Tuning a minibinder against a Pseudomonas DUF3313 protein

Our target is a DUF3313 domain-containing protein from Pseudomonas, and the sequence we use may be just one domain of it: MRKLFGILPLAIALTLSACSWDQSLHNVNAFDKYATLRFFELYKTDIQYSRFDEEAGMRQRDAYSPYMLPVRIADSDQWMDFTDDLGPKYLTFGKRLERDTFPAGLEPVLTFIAWSELPLEQRIQSREKLSARPEFTAINARLELERGSNEPLLVFTKSALAFTRKPQYAVDYANARTMLRTAAAWHEHPKE

We start from this 64-residue minibinder: QARELFRKLFRLMLAVYDPPPAGDDDDDDDGDHDHDDDDEERKKLKKEARKLSKEFIEEELNED

Computed backbone of the complex, before any changes:
């Protein structure tokens, strides 16, 4: 039994060395969550997001697209977060979901999806009022129309220290739909 | 009320936009005939989802 501790640290180190710098930070945070969660399941989803340039009003082009990690919380599987793959402790995309109140917390995502179905004129007219609602402001989220394309975006603003830039991240319609589907799948499959 | 519309739209969005299995979709299925009743059902649900989305947004904007 004591020898298992030597094997586990080695396995962790090998796992970390196989990842990019960003993935290494996620692996450290994922290990912390693993230590508090006996069993966690990541649904295989490719929920991508982009950095959003507020001055340009557009998503930044990247050579790679980062992914959200849908992470179950606690051994009871009572809660779920969507976290970024760069540092999930510092950014969650939306509110922590709870099984007892599901689908509460998904209101900004569903509102974004519904708003995206509107004709452009109606999207323009309703954008600010919808974004001002408590369910958006409580998670630092808003509706945006990307400059040029008018693509609908759900934009999250990361909390930051007062003297630093506040990074912004955008989720498009398809990925918001995948967030909704992933949350529903989590709810339908309580701990195995 | 808006909570009823929220739950209804949530269920409908899951039903309409559940992606098909990820097989090889290089063929696009364009031009051949119909994938029959599944495509027609999906079109109906998509149309209903857009209608319900509009209704949901109108309720959200009209809440006091």
């Amino acid at each position: 039994m004591r020898k298992l501790f030597g094997i586990l640290p080695l396995a962790i180190a090998l796992t970390l060395s196989a990842c990019s710098w960003d993935q290494s930070l996620h692996n450290v945070n994922a290990f912390d969550k693993y230590a508090t969660l006996r069993f966690f399941e990541l649904y295989k989803t490719d929920i991508q997001y982009s950095r959003f340039d507020e001055e340009a009003g557009m998503r930044q082009r990247d050579a790679y697209s980062p992914y959200m990690l849908p992470v179950r919380i606690a051994d009871s599987d009572q809660w779920m977060d969507f976290t970024d793959d760069l540092g999930p402790k510092y950014l969650t995309f939306g509110k922590r979901l709870e099984r007892d109140t599901f689908p509460a917390g998904l209101e900004p995502v569903l509102t974004f999806i519904a708003w995206s179905e509107l004709p452009l004129e109606q999207r323009i007219q309703s954008r600010e009022k919808l974004s001002a609602r408590p369910e958006f402001t409580a998670i630092n989220a808003r509706l945006e129309l990307e400059r040029g394309s008018n693509e609908p975006l759900l934009v999250f603003t990361k909390s930051a220290l007062a003297f630093t830039r506040k990074p912004q991240y955008a989720v498009d319609y398809a990925n918001a739909r995948t967030m909704l589907r992933t949350a529903a799948a989590w709810h339908e499959h309580p701990k195995e | 009320q808006a909570r009823e519309l929220f739950r209804k739209l949530f269920r409908l969005m899951l039903a309409v936009y559940d992606p098909p299995p990820a097989g090889d979709d290089d063929d696009d299925d364009d031009g051949d005939h119909d994938h029959d009743d599944d495509d027609e059902e999906r079109k109906k649900l998509k149309k209903e989802a857009r209608k319900l989305s509009k209704e949901f947004i109108e309720e959200e904007l009209n809440e006091d």

The site is a mostly helical surface of the target. It runs from the loop residues F102 and P103 through L106, L110, A114 and their neighbors, with L130 and R133 on one side and R177, L180 and A184 on the other. The binder lays two helices across it. The first presents F6, L9, F10, M13 and L14, and the second meets the target from R50 to E63. All the structures and binding effects we will discuss are computed, not measured.

We begin with a candidate that combines F6->L and L61->A in the binder, and the predicted effect on binding is strongly unfavorable. In the starting design, F6 on the first helix lies against the target's P103, L106, E107 and L110. On the second helix, L61 rests on the target's S126, K129 and L130, and its backbone hydrogen bonds to K129. With both side chains made smaller, the model cannot place the binder reliably, so we have no new contacts to inspect. Losing nonpolar surface on both helices is a plausible cause, but we cannot divide the blame between the mutations. We keep the starting design.

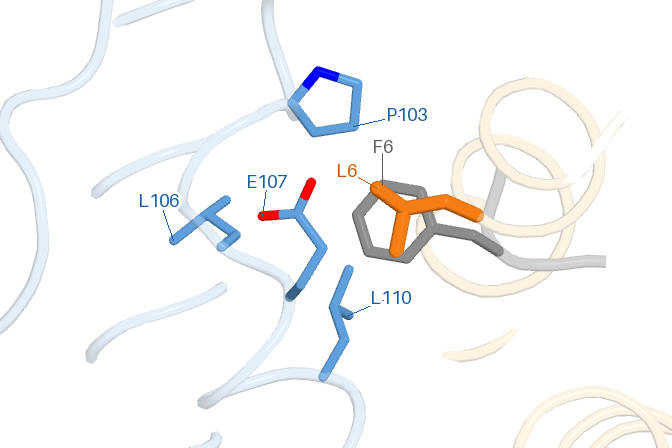
F6->L beside the target's P103, L106, E107 and L110, with the old side chain in gray, the new one in orange and target residues in blue. Only one of the repeated predictions is pictured each time, with dashes for its possible hydrogen bonds; the description keeps to bonds found in a majority of the models.

Next comes R50->I, and this variant's affinity is estimated to be far lower than that of the best design so far. R50, on the binder's second helix, lies along the target's E117 and forms a salt bridge with it. With isoleucine there, we again get no trustworthy placement of the binder. A branched, nonpolar side chain may be a poor neighbor for a carboxylate, although this candidate alone cannot tell us whether charge, polarity or shape matters most. The mutation is dropped.

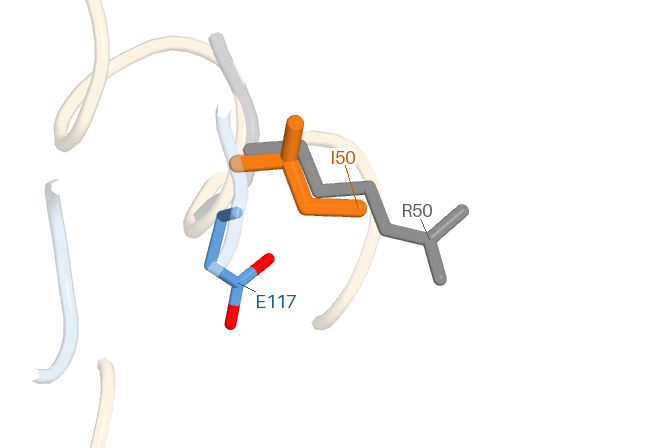
R50->I shown with the target's E117.

Under Y17->H and F56->Y together, the interface is predicted to become stronger. Y17, in the binder's loop after the first helix, leans on the target's R177, whereas histidine only grazes it. On the second helix, F56 sits against the target's T111. Tyrosine keeps that contact and adds a hydrogen bond to T111, a natural pairing for side chains that both carry a hydroxyl. The new bond is a tempting explanation, but neither mutation is tested alone, so the credit belongs to the pair. We carry both forward.

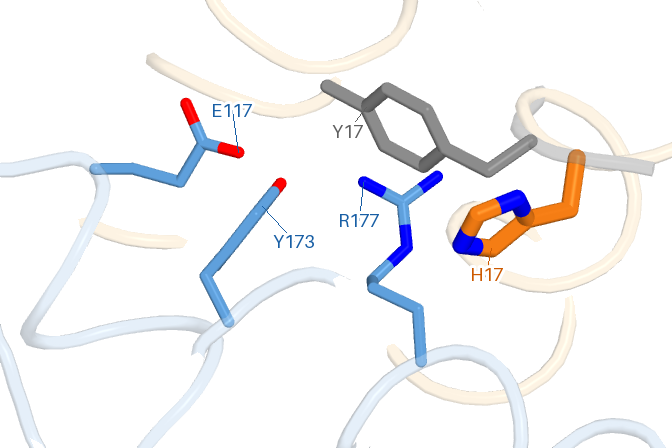
Y17->H with the target's E117, Y173 and R177.

Our model suggests that the next mutation, E60->L, enhances recognition of the target. E60, late in the binder's second helix, forms a salt bridge with the target's R133, but it also sits near the like charge of the target's E135. Leucine gives up the salt bridge and removes that repulsion. It keeps the packing and the backbone hydrogen bond to R133, and it now reaches the target's T111 and L130 as well. We can infer that broader packing and relief from the neighboring negative charge are together worth more than the ion pair. L60 joins H17 and Y56 in the best design so far.

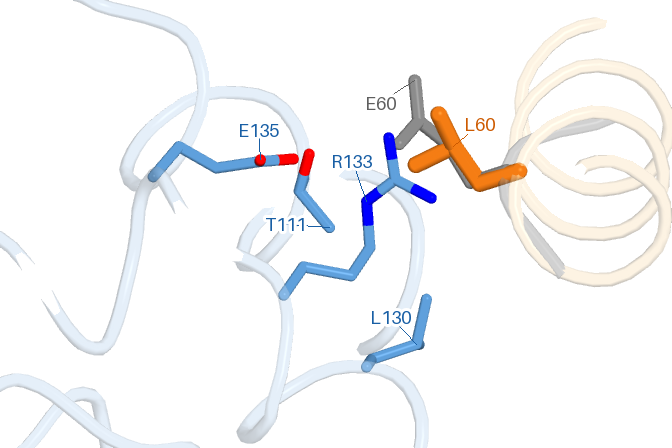
E60->L among the target's T111, L130, R133 and E135.

The computed verdict on K44->R is essentially unchanged binding. Position 44 belongs to the binder's second helix, but neither lysine nor arginine makes lasting contact with the target from there. Exchanging one long positive side chain for another, away from the interface, would be expected to do little. We stay with lysine.

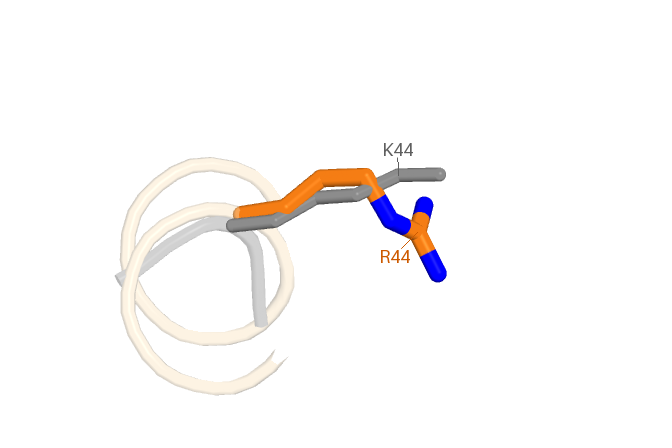
K44->R, with no target residue near enough to be drawn.

Next to the best design so far, the F10->Y variant is predicted to bind about equally well. F10, on the binder's first helix, nestles against the target's F102, P103, L106 and L180, and tyrosine touches the same residues. The ring appears to do the work in this nonpolar patch, while the added hydroxyl is accommodated without gaining a hydrogen bond to the target. Compare position 56, where the same substitution does find a polar partner. We keep F10.

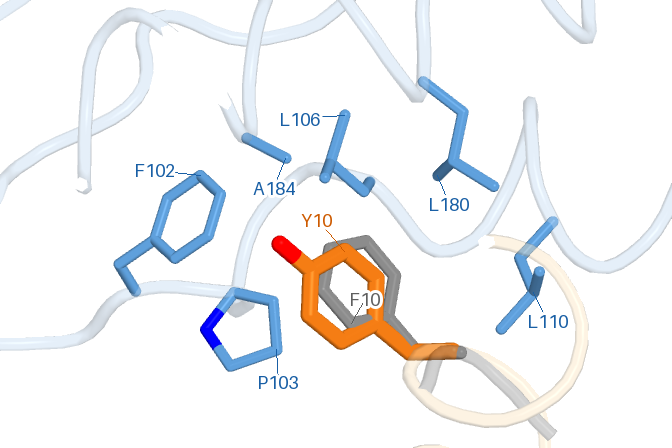
F10->Y with the target's F102, P103, L106, L110, L180 and A184.

Now we evaluate E63->D, and the computed call is neutral. E63, at the end of the binder's second helix, forms a salt bridge with the target's R133. Aspartate has the same charge but is one carbon shorter, and it scarcely reaches the arginine. The bridge goes at no apparent cost, perhaps because an ion pair near the end of a chain competes with water and contributes little. E63 stays.

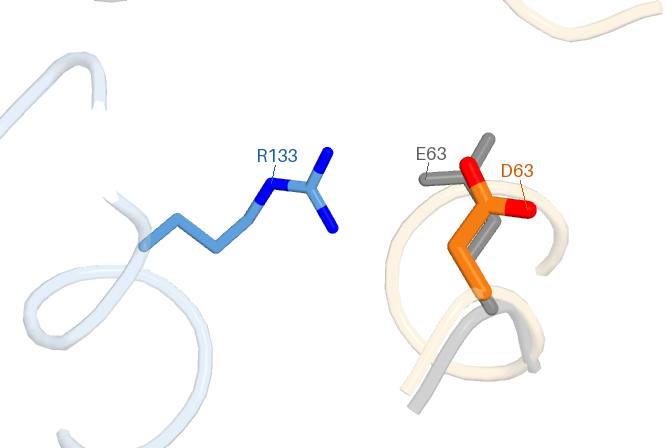
E63->D shown with the target's R133.

The S53->P variant's affinity is estimated to be much lower than that of the best design so far. S53 lies within the binder's second helix, against the target's A114 and E117. Proline touches those same residues, so the contacts do not explain the loss. The likely problem is the backbone: proline lacks the amide hydrogen that a helix needs, and its ring could distort this one just where it meets the target. We retain the serine.

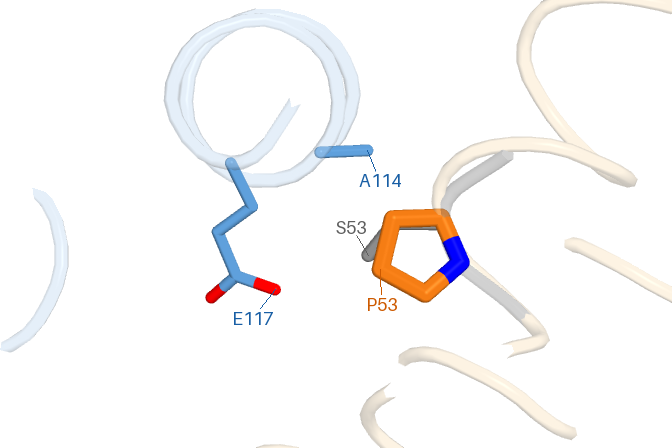
S53->P against the target's A114 and E117.

Under R50->Q, the interface is expected to become neither stronger nor weaker. In the best design so far, the binder's R50 still lies against the target's E117, but the salt bridge of the starting design is no longer seen. Glutamine makes only glancing contact with E117. Meanwhile the binder's K46 picks up a salt bridge to E117, though it also comes near the like charge of the target's R177. So position 50 need not be positive, possibly because K46 can step in. The contrast with isoleucine hints that a flexible polar side chain is what suits it, bearing in mind that isoleucine was tried in the starting design. We keep R50.

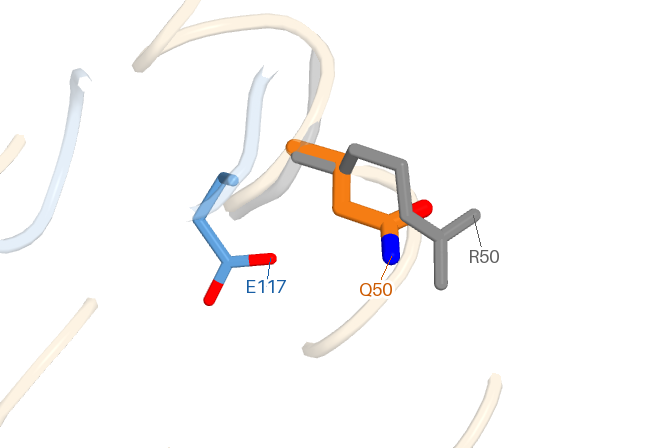
R50->Q beside the target's E117.

Our model suggests that P19->T and D64->N, made together, have little effect on recognition of the target. Position 19 is in the binder's long loop and has no persistent contact as either proline or threonine. D64, the binder's C-terminal residue, just brushes the target's K129, and asparagine loses even that. Elsewhere, a backbone hydrogen bond from the binder's M13 to the target's R177 disappears. These contacts seem to matter little, although opposing effects within the pair could cancel. Neither mutation is kept.

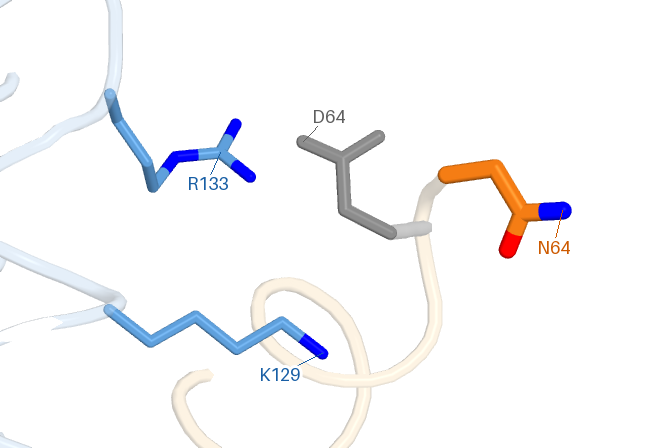
D64->N with the target's K129 and R133.

The predicted verdict on L9->A is sharply reduced binding. L9, on the binder's first helix, packs against the target's L110, and alanine is too short to do more than skim it. Because this mutation comes alone, we can assign the loss to position 9. The leucine probably seals a nonpolar part of the interface, and it may also help hold the binder's own helices in place. Notice that a residue can matter greatly even when its contacts look modest. L9 remains.

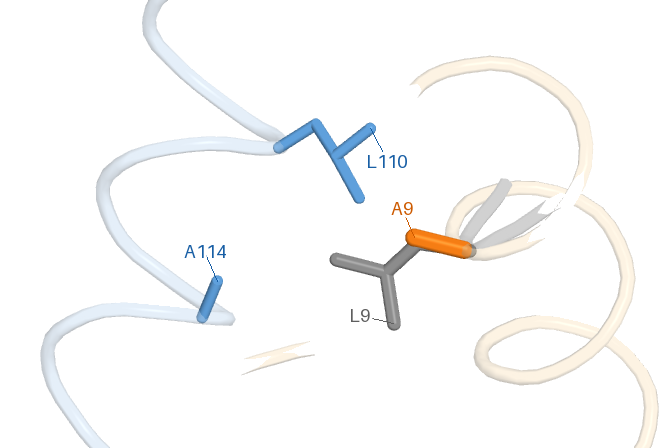
L9->A near the target's L110 and A114.

Next to the best design so far, the S53->M variant is predicted to bind far worse. Methionine touches the target's A114 and E117, just as serine does, but contacts vanish elsewhere. The binder's M13 comes away from the target's I113, L14 from L180, and K54 from L118. This looks like a long side chain wedged into a tight space, prying both helices away from the target. Methionine is comfortable in helices, so taken with proline it suggests that position 53 needs to be small as well as compatible with a helix. We keep S53.

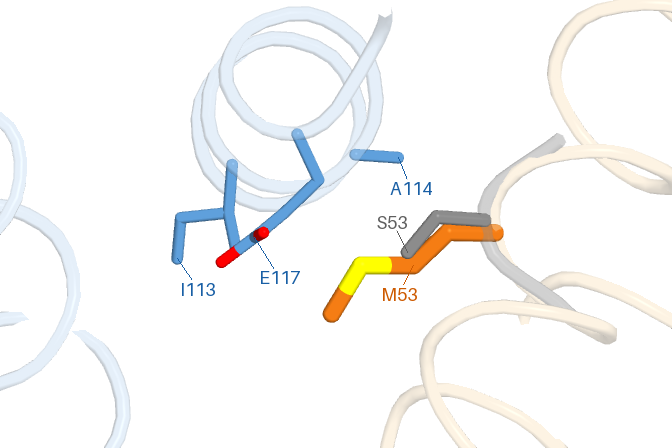
S53->M with the target's I113, A114 and E117.

We then evaluate R50->K, and the predicted effect on binding is neutral. Lysine lies against the target's E117 much as the binder's arginine does, and it preserves both the positive charge and the long, flexible chain. That fits what we inferred from glutamine and isoleucine: this position accepts several polar side chains. With nothing gained, R50 stays.

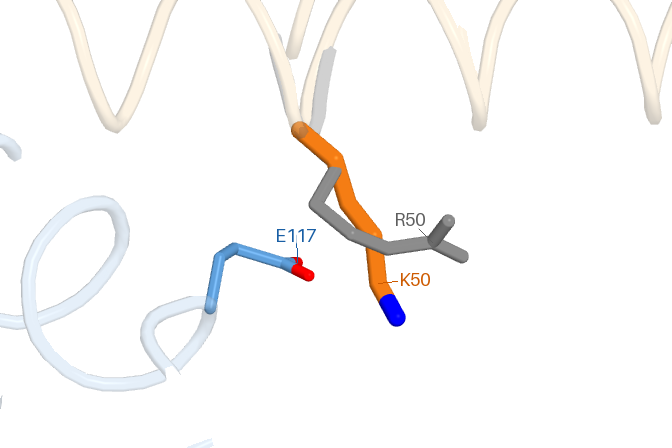
R50->K alongside the target's E117.

With F6->D and V16->D together, affinity is estimated to fall far below that of the best design so far. The binder's F6 covers the target's P103, L106, E107 and L110, while aspartate retains only a faint contact with L110. In the binder's loop, V16 makes a backbone hydrogen bond to the target's R177. Aspartate loses it and hardly engages R177 or R181, despite their opposite charge. The binder shifts on the target, with R50 now hydrogen bonding to the backbone of E117 and Y56 meeting L110, but these gains do not make up the loss. Putting a negative charge on a largely nonpolar patch, beside the target's E107, is a plausible cause. Still, both candidates that replace F6 carry a second mutation, so its role is never isolated. We discard the pair.

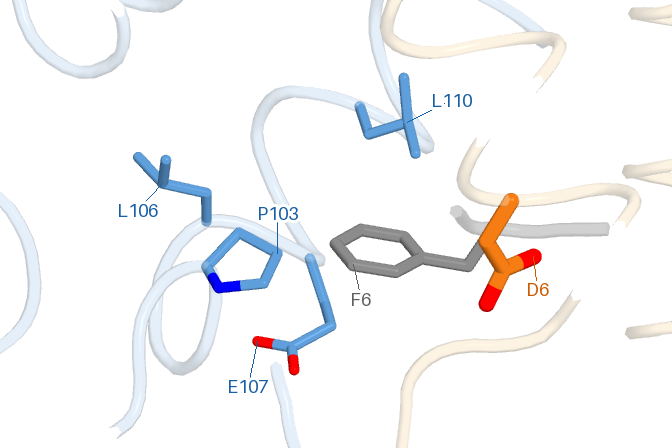
F6->D with the target's P103, L106, E107 and L110.

Under D64->E, the modelled interface stays about as strong as before. Aspartate at the binder's C-terminus barely reaches the target's K129, and the longer glutamate settles against it. The extra contact brings no clear benefit, probably because a chain end is mobile and exposed to water. We leave D64 in place.

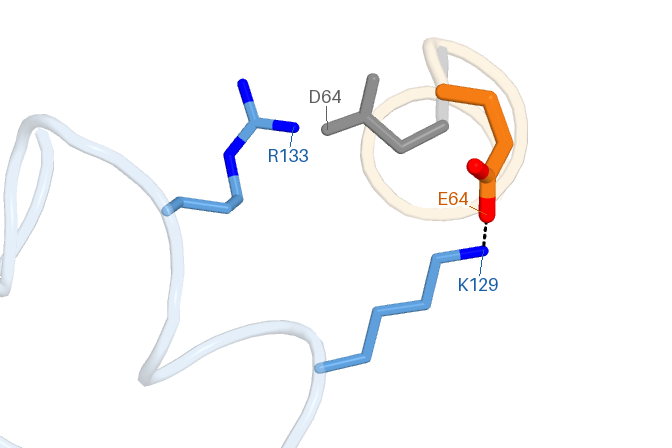
D64->E near the target's K129 and R133.

The best design overall therefore carries Y17->H, F56->Y and E60->L. It is predicted to bind far better than the starting design, and its interface is modelled with confidence. Here is its sequence: QARELFRKLFRLMLAVHDPPPAGDDDDDDDGDHDHDDDDEERKKLKKEARKLSKEYIEELLNED

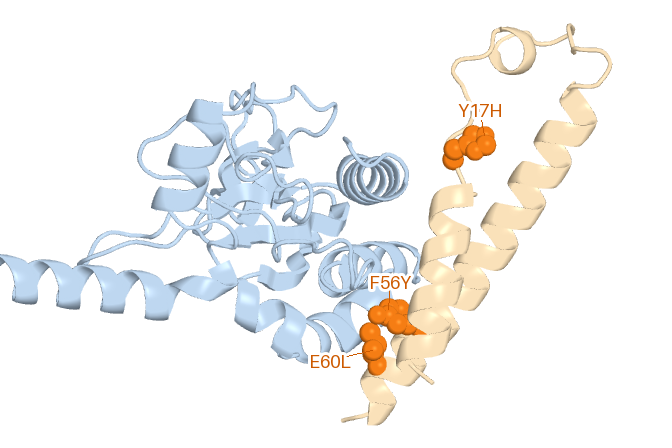
The whole final complex, with the target in pale blue, the binder in pale orange and the side chains that differ from the start as orange spheres.

So what does this target want from a binder? On the first helix, the predictions favor large nonpolar side chains over the target's F102, P103, L106, L110 and L180. Leucine at binder position 9 has the most direct support, and either phenylalanine or tyrosine serves at position 10. F6 is worth preserving on the evidence of paired mutations, while M13 and L14 line the interface but are untested.

On the second helix, the predictions favor a small residue such as serine at position 53 and a flexible polar one at position 50, both facing the target's E117. They favor leucine over glutamate at position 60, where it reaches the target's T111, L130 and R133. They also favor tyrosine at position 56, hydrogen bonded to the target's T111, in combination with histidine at position 17. The binder's I57 and L61 complete the packing around the target's L130, though neither is tested alone.

The predictions argue against trimming the nonpolar residues at the heart of the interface, placing aspartates at binder positions 6 and 16 together, using isoleucine at 50, or putting proline or a bulky side chain at 53. The mutations tried at 19, 44, 63 and 64 make little difference. Overall, they favor close nonpolar packing and leave considerable freedom in the charged contacts around its edge.